A histidine on a loop, close to a helix bearing valine and glutamate, marked the site on the target, the 3-hydroxyacyl-ACP dehydratase FabZ from Flavobacteriales. All structures and binding outcomes here were predicted by computer rather than measured.

Target sequence: MQAILESHQIIQILNYRFPFLLIDKITDYKKGTELKAIKAVSMGEPYFAGHFPDFPIMPGVIITEALSQAASLMVALDDLGWEVGMPIPLVERSVIGVLGNTQINFLKSVLPGNLLELAVNVDWRKGAACSISVKASVEGSICAKGKITVMTVDKNKLFL

Starting minibinder: SNKDKLFLFRIDDPKTGKYIEALILIWDDDDDDDILAIKILIEVTDKKTNTQTTKSFYFLVRQ

Backbone model:
């Protein structure tokens, strides 16, 4: 798949690094509406330690986190006013999207060697809340689908 | 940074057929290493229906 954003560009937007940056490339983006991304799943990833010794399976909570990162990236790009082909602005953000409740159905195991295709779509946005439909697929077969809520919050309200 | 960490736990309840997976991520939120970010996902899965719900928590700690 042709990339719209490569990993070295994504790290300018998301503050995650190895081993918990789970988005390798952005393959589609429609401002305020949808984003598609990929994650190459490798046996070398740390969350396969102990999950499971006789049969490696990508943990469900890691799939959820990958979908969350794709959703956060979509919201971040929209807030930055970014469109395909623009350079990424170097601007500190005072608000961030935080994950609310999720409900996801897991339909098929994700294994090392799979290319995980992530799709996130805005259902609606009301004030600080954004409802997003999410899907993860391997070779066109749906492995996970559901909904997540992203709340845009003032960064200062997250301090303990 | 030496504070960048990922923790993953799984706890099974054989009585209910449910299990919990918890993911804890800890990292430096800024370039100066004076703000620590903590993200926690707790995911409960029902093995009988293959459905799950997740609660997440996100904190910043000034160092």
């Amino acid at each position: 798949m042709q990339a719209i954003l490569e990993s070295h560009q994504i790290i300018q937007i998301l503050n995650y690094r190895f081993p918990f940056l789970l988005i390798d490339k952005i393959t589609d983006y429609k401002k305020g509406t949808e984003l598609k991304a990929i994650k190459a799943v490798s046996m070398g990833e740390p969350y396969f330690a102990g999950h499971f010794p006789d049969f490696p399976i990508m943990p469900g909570v890691i799939i959820t986190e990958a979908l969350s990162q794709a959703a956060s990236l979509m919201v971040a790009l929209d807030d930055l006013g970014w469109e395909v082909g623009m350079p990424i602005p170097l601007v500190e953000r005072s608000v961030i999207g935080v994950l609310g409740n999720t409900q996801i159905n897991f339909l098929k195991s994700v294994l090392p060697g799979n290319l995980l295709e992530l799709a996130v779509n805005v259902d609606w946005r009301k004030g600080a809340a954004c409802s997003i439909s999410v899907k993860a697929s391997v070779e066109g077969s749906i492995c996970a689908k559901g909904k997540i809520t992203v709340m845009t919050v003032d960064k200062n309200k997250l301090f303990l | 940074s030496n504070k960048d960490k990922l923790f993953l736990f799984r706890i099974d309840d054989p009585k209910t057929g449910k299990y919990i997976e918890a993911l804890i991520l800890i990292w430096d939120d800024d370039d100066d290493d004076d703000i620590l970010a903590i993200k926690i996902l707790i995911e409960v899965t029902d093995k009988k229906t293959n459905t799950q719900t997740t609660k997440s928590f996100y904190f910043l700690v000034r160092q």

Each round edited the best binder so far, called the working design, and only improvements were carried forward.

## Round 1

In p.Lys39Thr + p.Tyr58Met + p.Leu60Glu, the lysine had formed a salt bridge with target Glu65, the tyrosine had touched target Ile96, Val98 and Leu158, and the leucine target Lys155, Leu158 and Phe159. The modelled variant seemed a far weaker binder. It found no reliable pose, perhaps because a salt bridge was lost and charge entered a greasy patch.

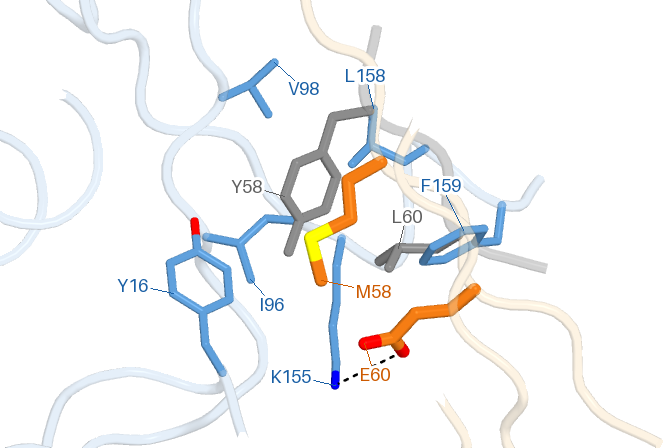
Edits p.Tyr58Met + p.Leu60Glu near target Ile96 and Phe159, with old side chains gray, new ones orange and target residues blue. Only one of the repeated predictions is pictured each time, with dashes for its possible hydrogen bonds; the description keeps to bonds found in a majority of the models.

## Round 2

Before p.Glu21Leu + p.Thr51Asn, the glutamate hydrogen-bonded to target His51 and the Gly60 and Val61 backbone, while the threonine grazed target Ile104 and Asn105. Predicted affinity, it seemed, was far lower. Placement became uncertain, plausibly because leucine cannot supply those hydrogen bonds.

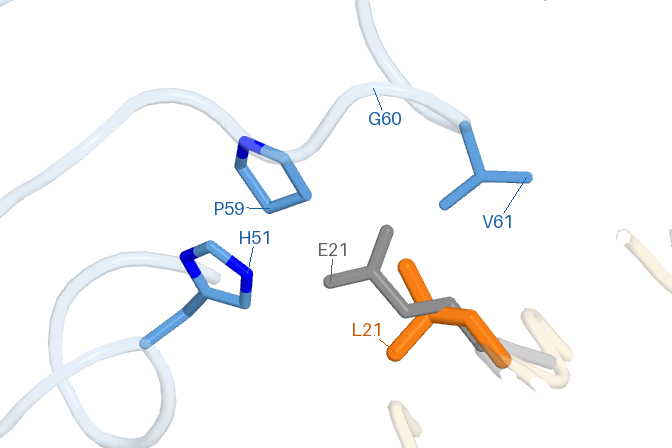
Edit p.Glu21Leu beside target His51, Gly60 and Val61.

## Round 3

Next, p.Asp30Pro + p.Thr51Lys replaced a loop aspartate that brushed target Asn15, and the same threonine. I'd call this a big winner for predicted binding, and it became the working design. Pro30 rested against target Asn15 and Arg17, and Lys51 against target Asn105. Binder Asp31 gained salt bridges to target Arg93 and Lys155, suggesting that proline set the loop favorably, though neither edit was isolated.

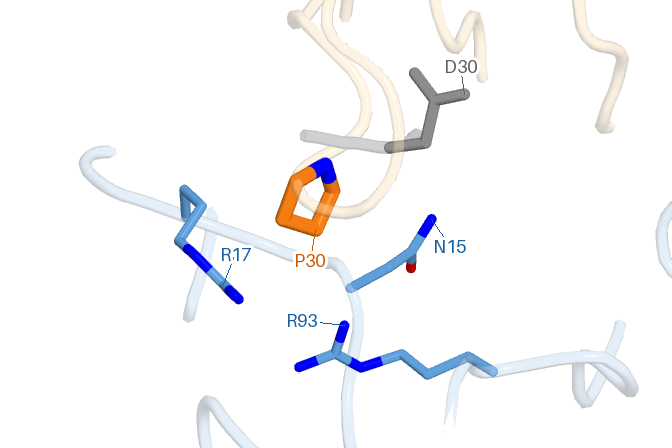
Edit p.Asp30Pro with target Asn15, Arg17 and Arg93.

## Round 4

The edits p.Ile26Met + p.Ile35Leu + p.Lys51Leu changed strand residues touching target Phe20 (faintly), Phe159 and Asn105, respectively. They rendered the modelled binder less sticky. The first two positions kept their partners, Leu51 shifted to target Gln103, and binder Arg62 lost its packing against target Phe159. With other contacts gained, the cause was unclear.

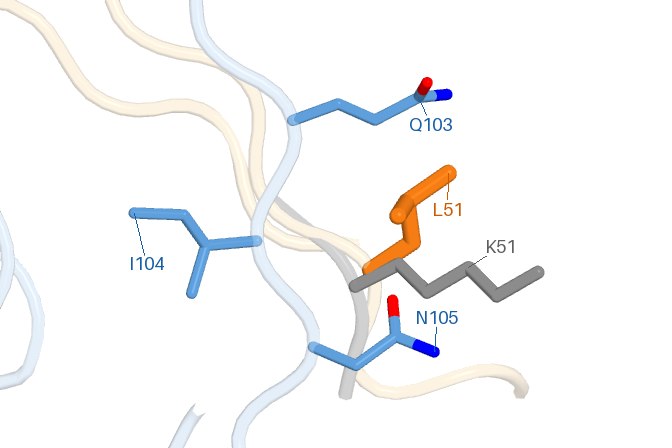
Edit p.Lys51Leu along target Gln103 to Asn105.

## Round 5

In p.Trp27Tyr + p.Leu60Ile, the tryptophan had hydrogen-bonded to the target's Asn15 backbone and covered its Tyr16 and Phe20; the leucine had paired backbones with target Leu158 and Leu160. The binder was expected to bind far less tightly. No dependable complex emerged. Tyrosine may have missed the indole's bond, or isoleucine's early branch may have fitted badly.

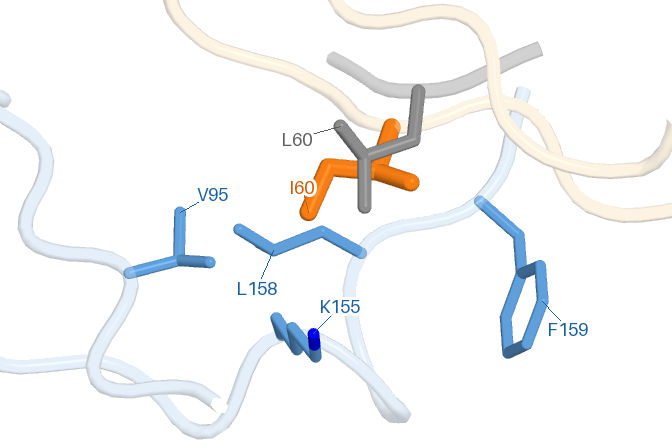
Edit p.Leu60Ile among target Lys155, Leu158 and Phe159.

## Round 6

For p.Asp4Tyr + p.Leu41Tyr + p.Glu43Leu, the aspartate had skimmed target Phe20, the leucine had met target Val61 and Glu65, and the glutamate had hydrogen-bonded to target Val61 and Thr64. Against the working design, predicted binding was about unchanged. Tyr4 reached target Pro19, Phe20 and Pro46, and Tyr41 hydrogen-bonded to target Glu65, possibly offsetting the glutamate's lost bonds.

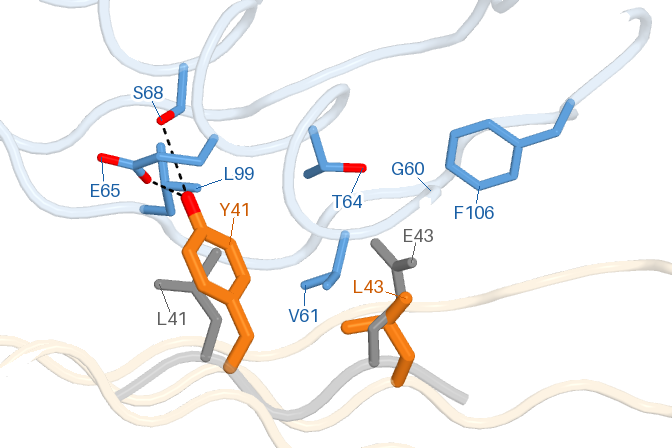
Edits p.Leu41Tyr + p.Glu43Leu facing target Val61, Thr64 and Glu65.

## Round 7

The set p.Leu25Thr + p.Asp31Asn + p.Glu43Arg altered a leucine on target Phe20, the aspartate bridging target Arg93 and Lys155, and that same glutamate. In the model, this variant appeared a much weaker binder. Its position was unresolved; lost greasy contact, lost salt bridges or arginine's bulk and charge could each have contributed.

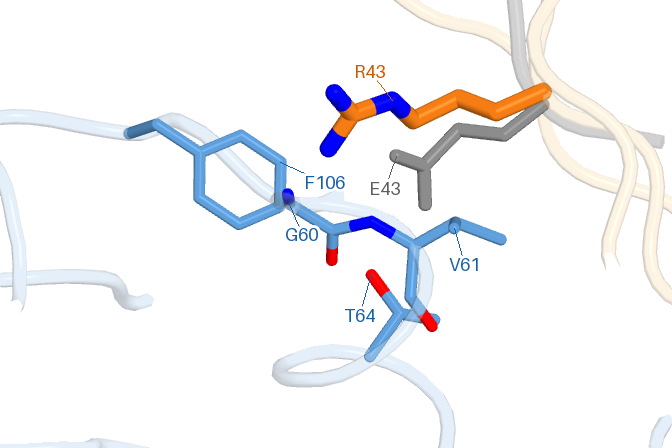
Edit p.Glu43Arg near target Val61, Thr64 and Phe106.

## Round 8

Together, p.Glu21Asp + p.Leu41Val shortened two residues on target Val61 that also reached target His51 and Glu65, respectively. This seemingly left computed affinity lower. Both kept only their packing against target Val61, so reach probably mattered even with the chemistry conserved.

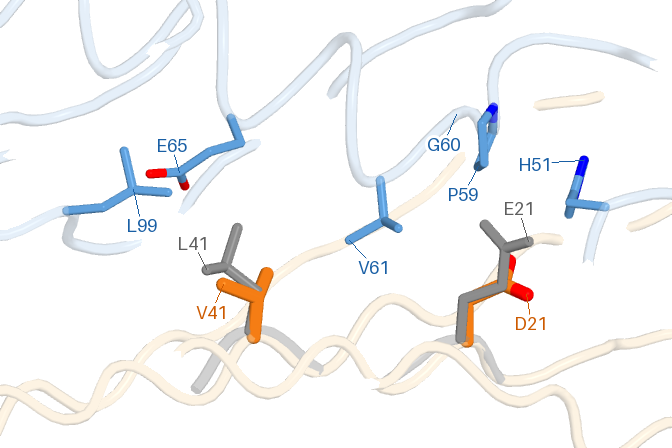
Edits p.Glu21Asp + p.Leu41Val around target His51, Val61 and Glu65.

## Round 9

In p.Ile20Thr + p.Leu60Phe, the isoleucine had lacked a consistent partner, and the leucine had lain against the target's C-terminal tail. I'd call the pair a predicted winner, and it was carried forward. Phe60 kept the backbone pairing and added target Ile96, while Thr20 still made no lasting contact. The larger ring may have filled this hydrophobic patch better.

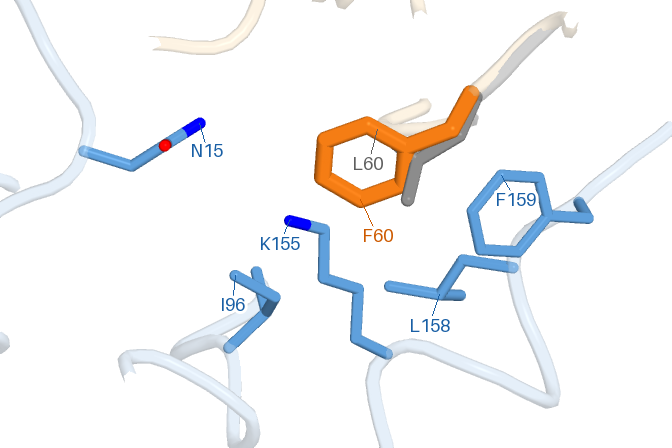
Edit p.Leu60Phe among target Ile96, Leu158 and Phe159.

## Round 10

Then p.Asp4Ser + p.Ile35Val + p.Glu43Ser trimmed residues that had, in turn, grazed target Phe18 and Phe20, leaned on target Phe159, and hydrogen-bonded to target Val61 and Thr64. The binder came out stickier in the prediction and became the working design. Ser4 settled on target Phe20, Val35 kept its partner, and Ser43 scarcely reached target Val61. Binder Thr54 regained backbone pairing with target Thr102, so smaller side chains perhaps eased strand alignment.

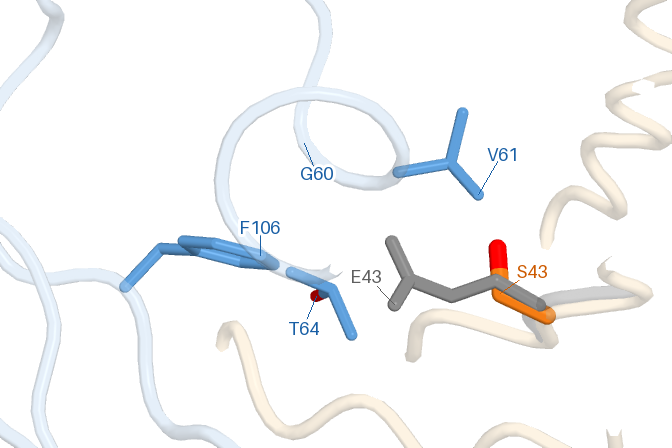
Edit p.Glu43Ser beside target Val61 and Thr64.

## Round 11

Before p.Leu23Arg + p.Phe60Tyr, the leucine sat on target Val61, Ile62 and Glu65, and the phenylalanine on target Ile96 and the tail. Binding was expected to be far less tight. Arg23 retained only target Ile62, and binder Glu21 lost its bond to target Val61. Tyr60 traded target Ile96 for a hydrogen bond to target Asn15. A long, charged side chain probably suited the helix's greasy face poorly.

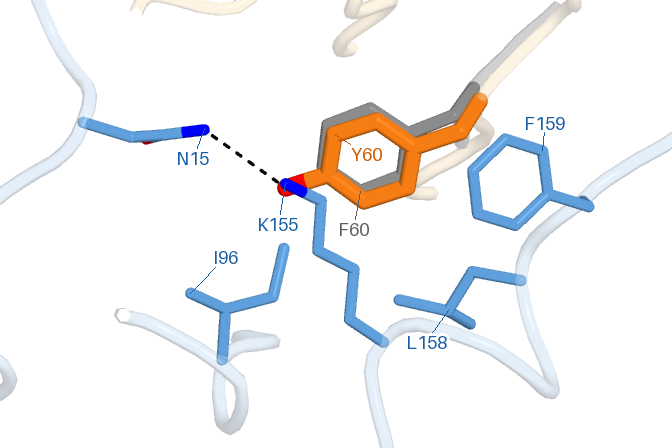
Edit p.Phe60Tyr with target Asn15, Ile96 and Phe159.

## Round 12

In p.Asp31Glu + p.Lys55Gly, the aspartate had bridged target Arg93 and Lys155, and the lysine had brushed target Asn101. The result was predicted to bind about as well as the working design. Glu31 held only target Lys155 and Gly55 had no regular partner, suggesting that the bridge to target Arg93 was dispensable.

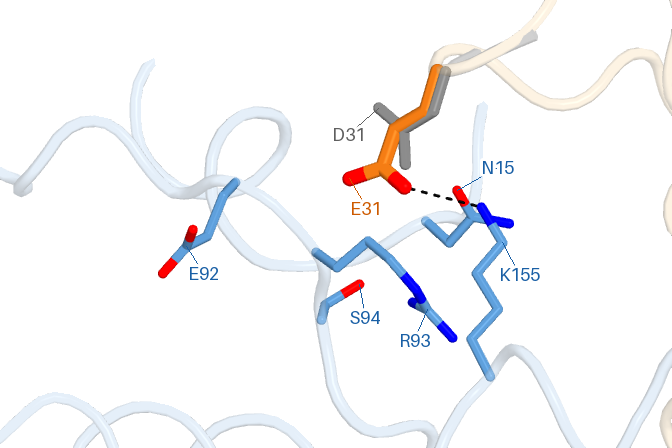
Edit p.Asp31Glu near target Arg93 and Lys155.

## Round 13

The edits p.Leu25Ile + p.Gln52Leu + p.Arg62Phe replaced a leucine on target Phe20, a glutamine hydrogen-bonded to target Thr64, and an arginine skimming target Phe159. The modelled variant looked a far weaker binder. All three packed against those partners, but Leu52 lacked the side-chain hydrogen bond and binder Glu21 lost its bond to target Val61. Packing apparently could not replace these polar links.

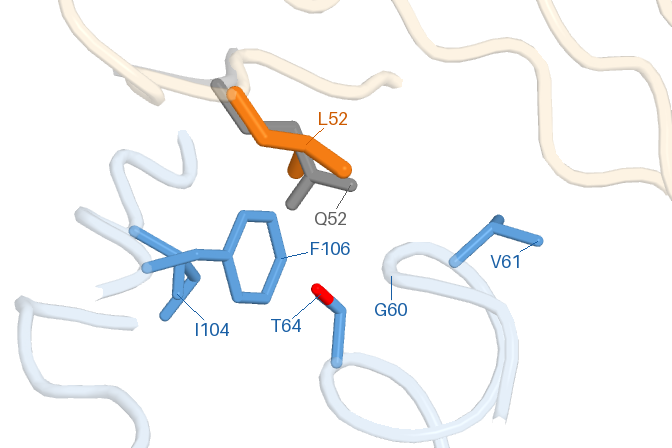
Edit p.Gln52Leu among target Thr64, Ile104 and Phe106.

## Round 14

For p.Arg10Glu + p.Asp29Tyr + p.Leu41Asp, the arginine had grazed target His51 and Phe52, the aspartate had paired with target Lys155, and the leucine had covered target Val61 and Glu65. Predicted affinity appeared far lower. No trustworthy pose resulted, possibly because a salt bridge vanished and an acid now faced target Glu65.

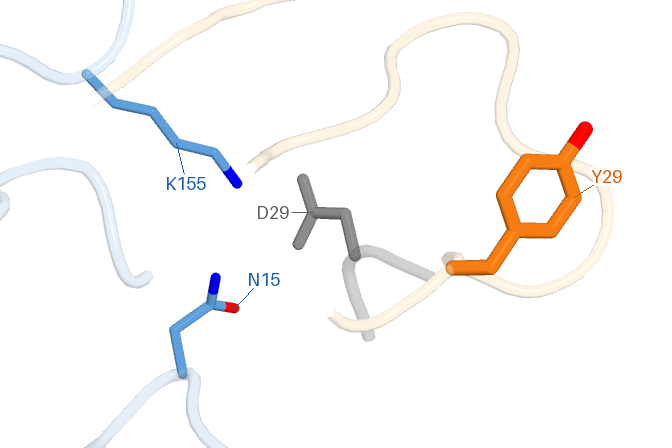
Edit p.Asp29Tyr, overlaid on the earlier design's pose, near target Asn15 and Lys155.

## Round 15

Next, p.Lys51Ile + p.Phe60Leu changed a lysine now only brushing target Ile104 and Asn105, and the ring on target Ile96 and the tail. I'd call it neutral for predicted binding. Leu60 lost target Ile96, while Ile51 lay across target Gln103 and Asn105. Either these effects cancelled or the ring's advantage was modest.

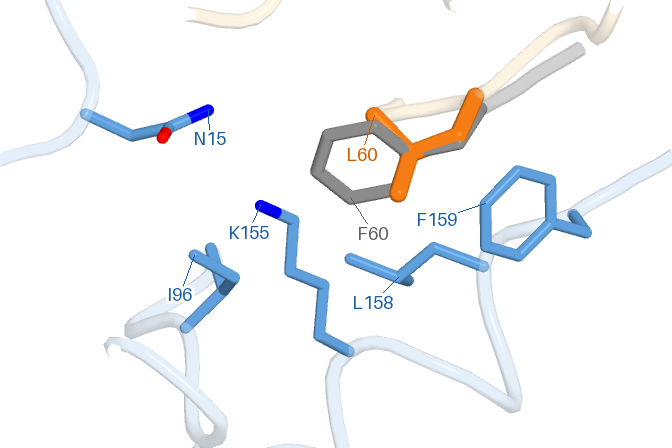
Edit p.Phe60Leu beside target Ile96, Leu158 and Phe159.

## Round 16

In p.Ser4Trp + p.Tyr58Glu + p.Phe60Tyr, the serine had touched target Phe20, the tyrosine target Tyr16 and Ile96, and the phenylalanine target Ile96 and the tail. The modelled binder was about as sticky as before. Trp4 spread over target Pro19, Phe20 and Pro46, perhaps compensating as Glu58 met only target Val98. Tyr60 kept the ring's contacts, and its tolerance here pointed to binder Arg23 as round 11's likelier problem.

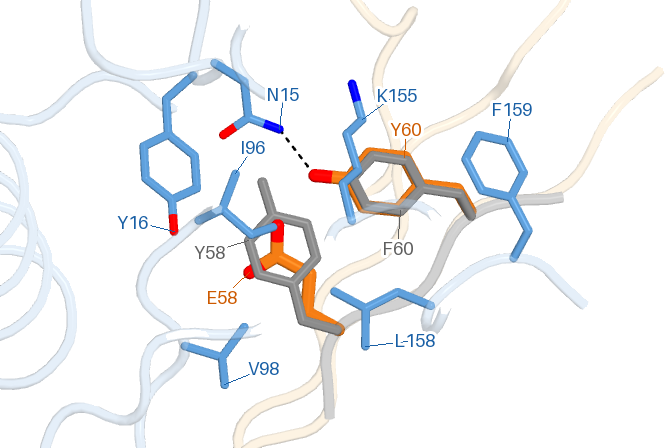
Edits p.Tyr58Glu + p.Phe60Tyr near target Tyr16, Ile96 and Val98.

## Round 17

The pair p.Leu23Val + p.Lys51Leu altered the leucine on target Val61, Ile62 and Glu65 and the lysine near target Asn105. The binder was expected to bind about as tightly. Leu51 met target Gln103, and Val23 kept target Val61 and Ile62, which apparently sufficed.

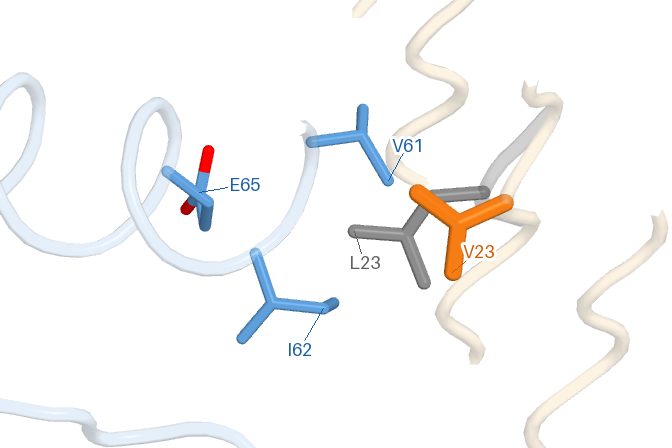
Edit p.Leu23Val facing target Val61, Ile62 and Glu65.

## What the predictions favored

The best design came from round 10 and was predicted to bind far better than the start. It carried p.Asp4Ser + p.Ile20Thr + p.Asp30Pro + p.Ile35Val + p.Glu43Ser + p.Thr51Lys + p.Leu60Phe.

Final sequence: SNKSKLFLFRIDDPKTGKYTEALILIWDDPDDDDVLAIKILISVTDKKTNKQTTKSFYFFVRQ

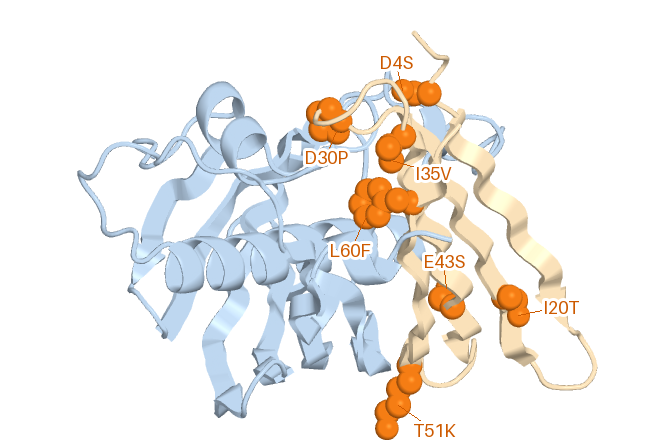
The final complex, with the target pale blue, the binder pale orange and side chains changed from the start as orange spheres.

The predictions favored a binder whose last strand paired backbones with target Thr102, Ile104 and Phe106 at one end and target Leu158 and Leu160 at the other. Binder position 60 suited phenylalanine, with leucine or tyrosine tolerated in some combinations. Binder Leu25 and Trp27 covered target Phe20, while a nonpolar residue at 23 and leucine or tyrosine at 41 covered the helix around target Val61.

The favored polar anchors were binder Glu21, Lys39 and Gln52 on that helix, plus acids flanking binder Pro30 and facing target Lys155. Binder positions 4 and 51 were permissive, and 43 did not need its glutamate. Since edits came in groups, the cautions remained inferences: avoid charge at binder positions 23, 41 and 60, arginine at 43, a shorter or nonpolar residue at 21, and loss of the side-chain hydrogen bonds at 27 and 52.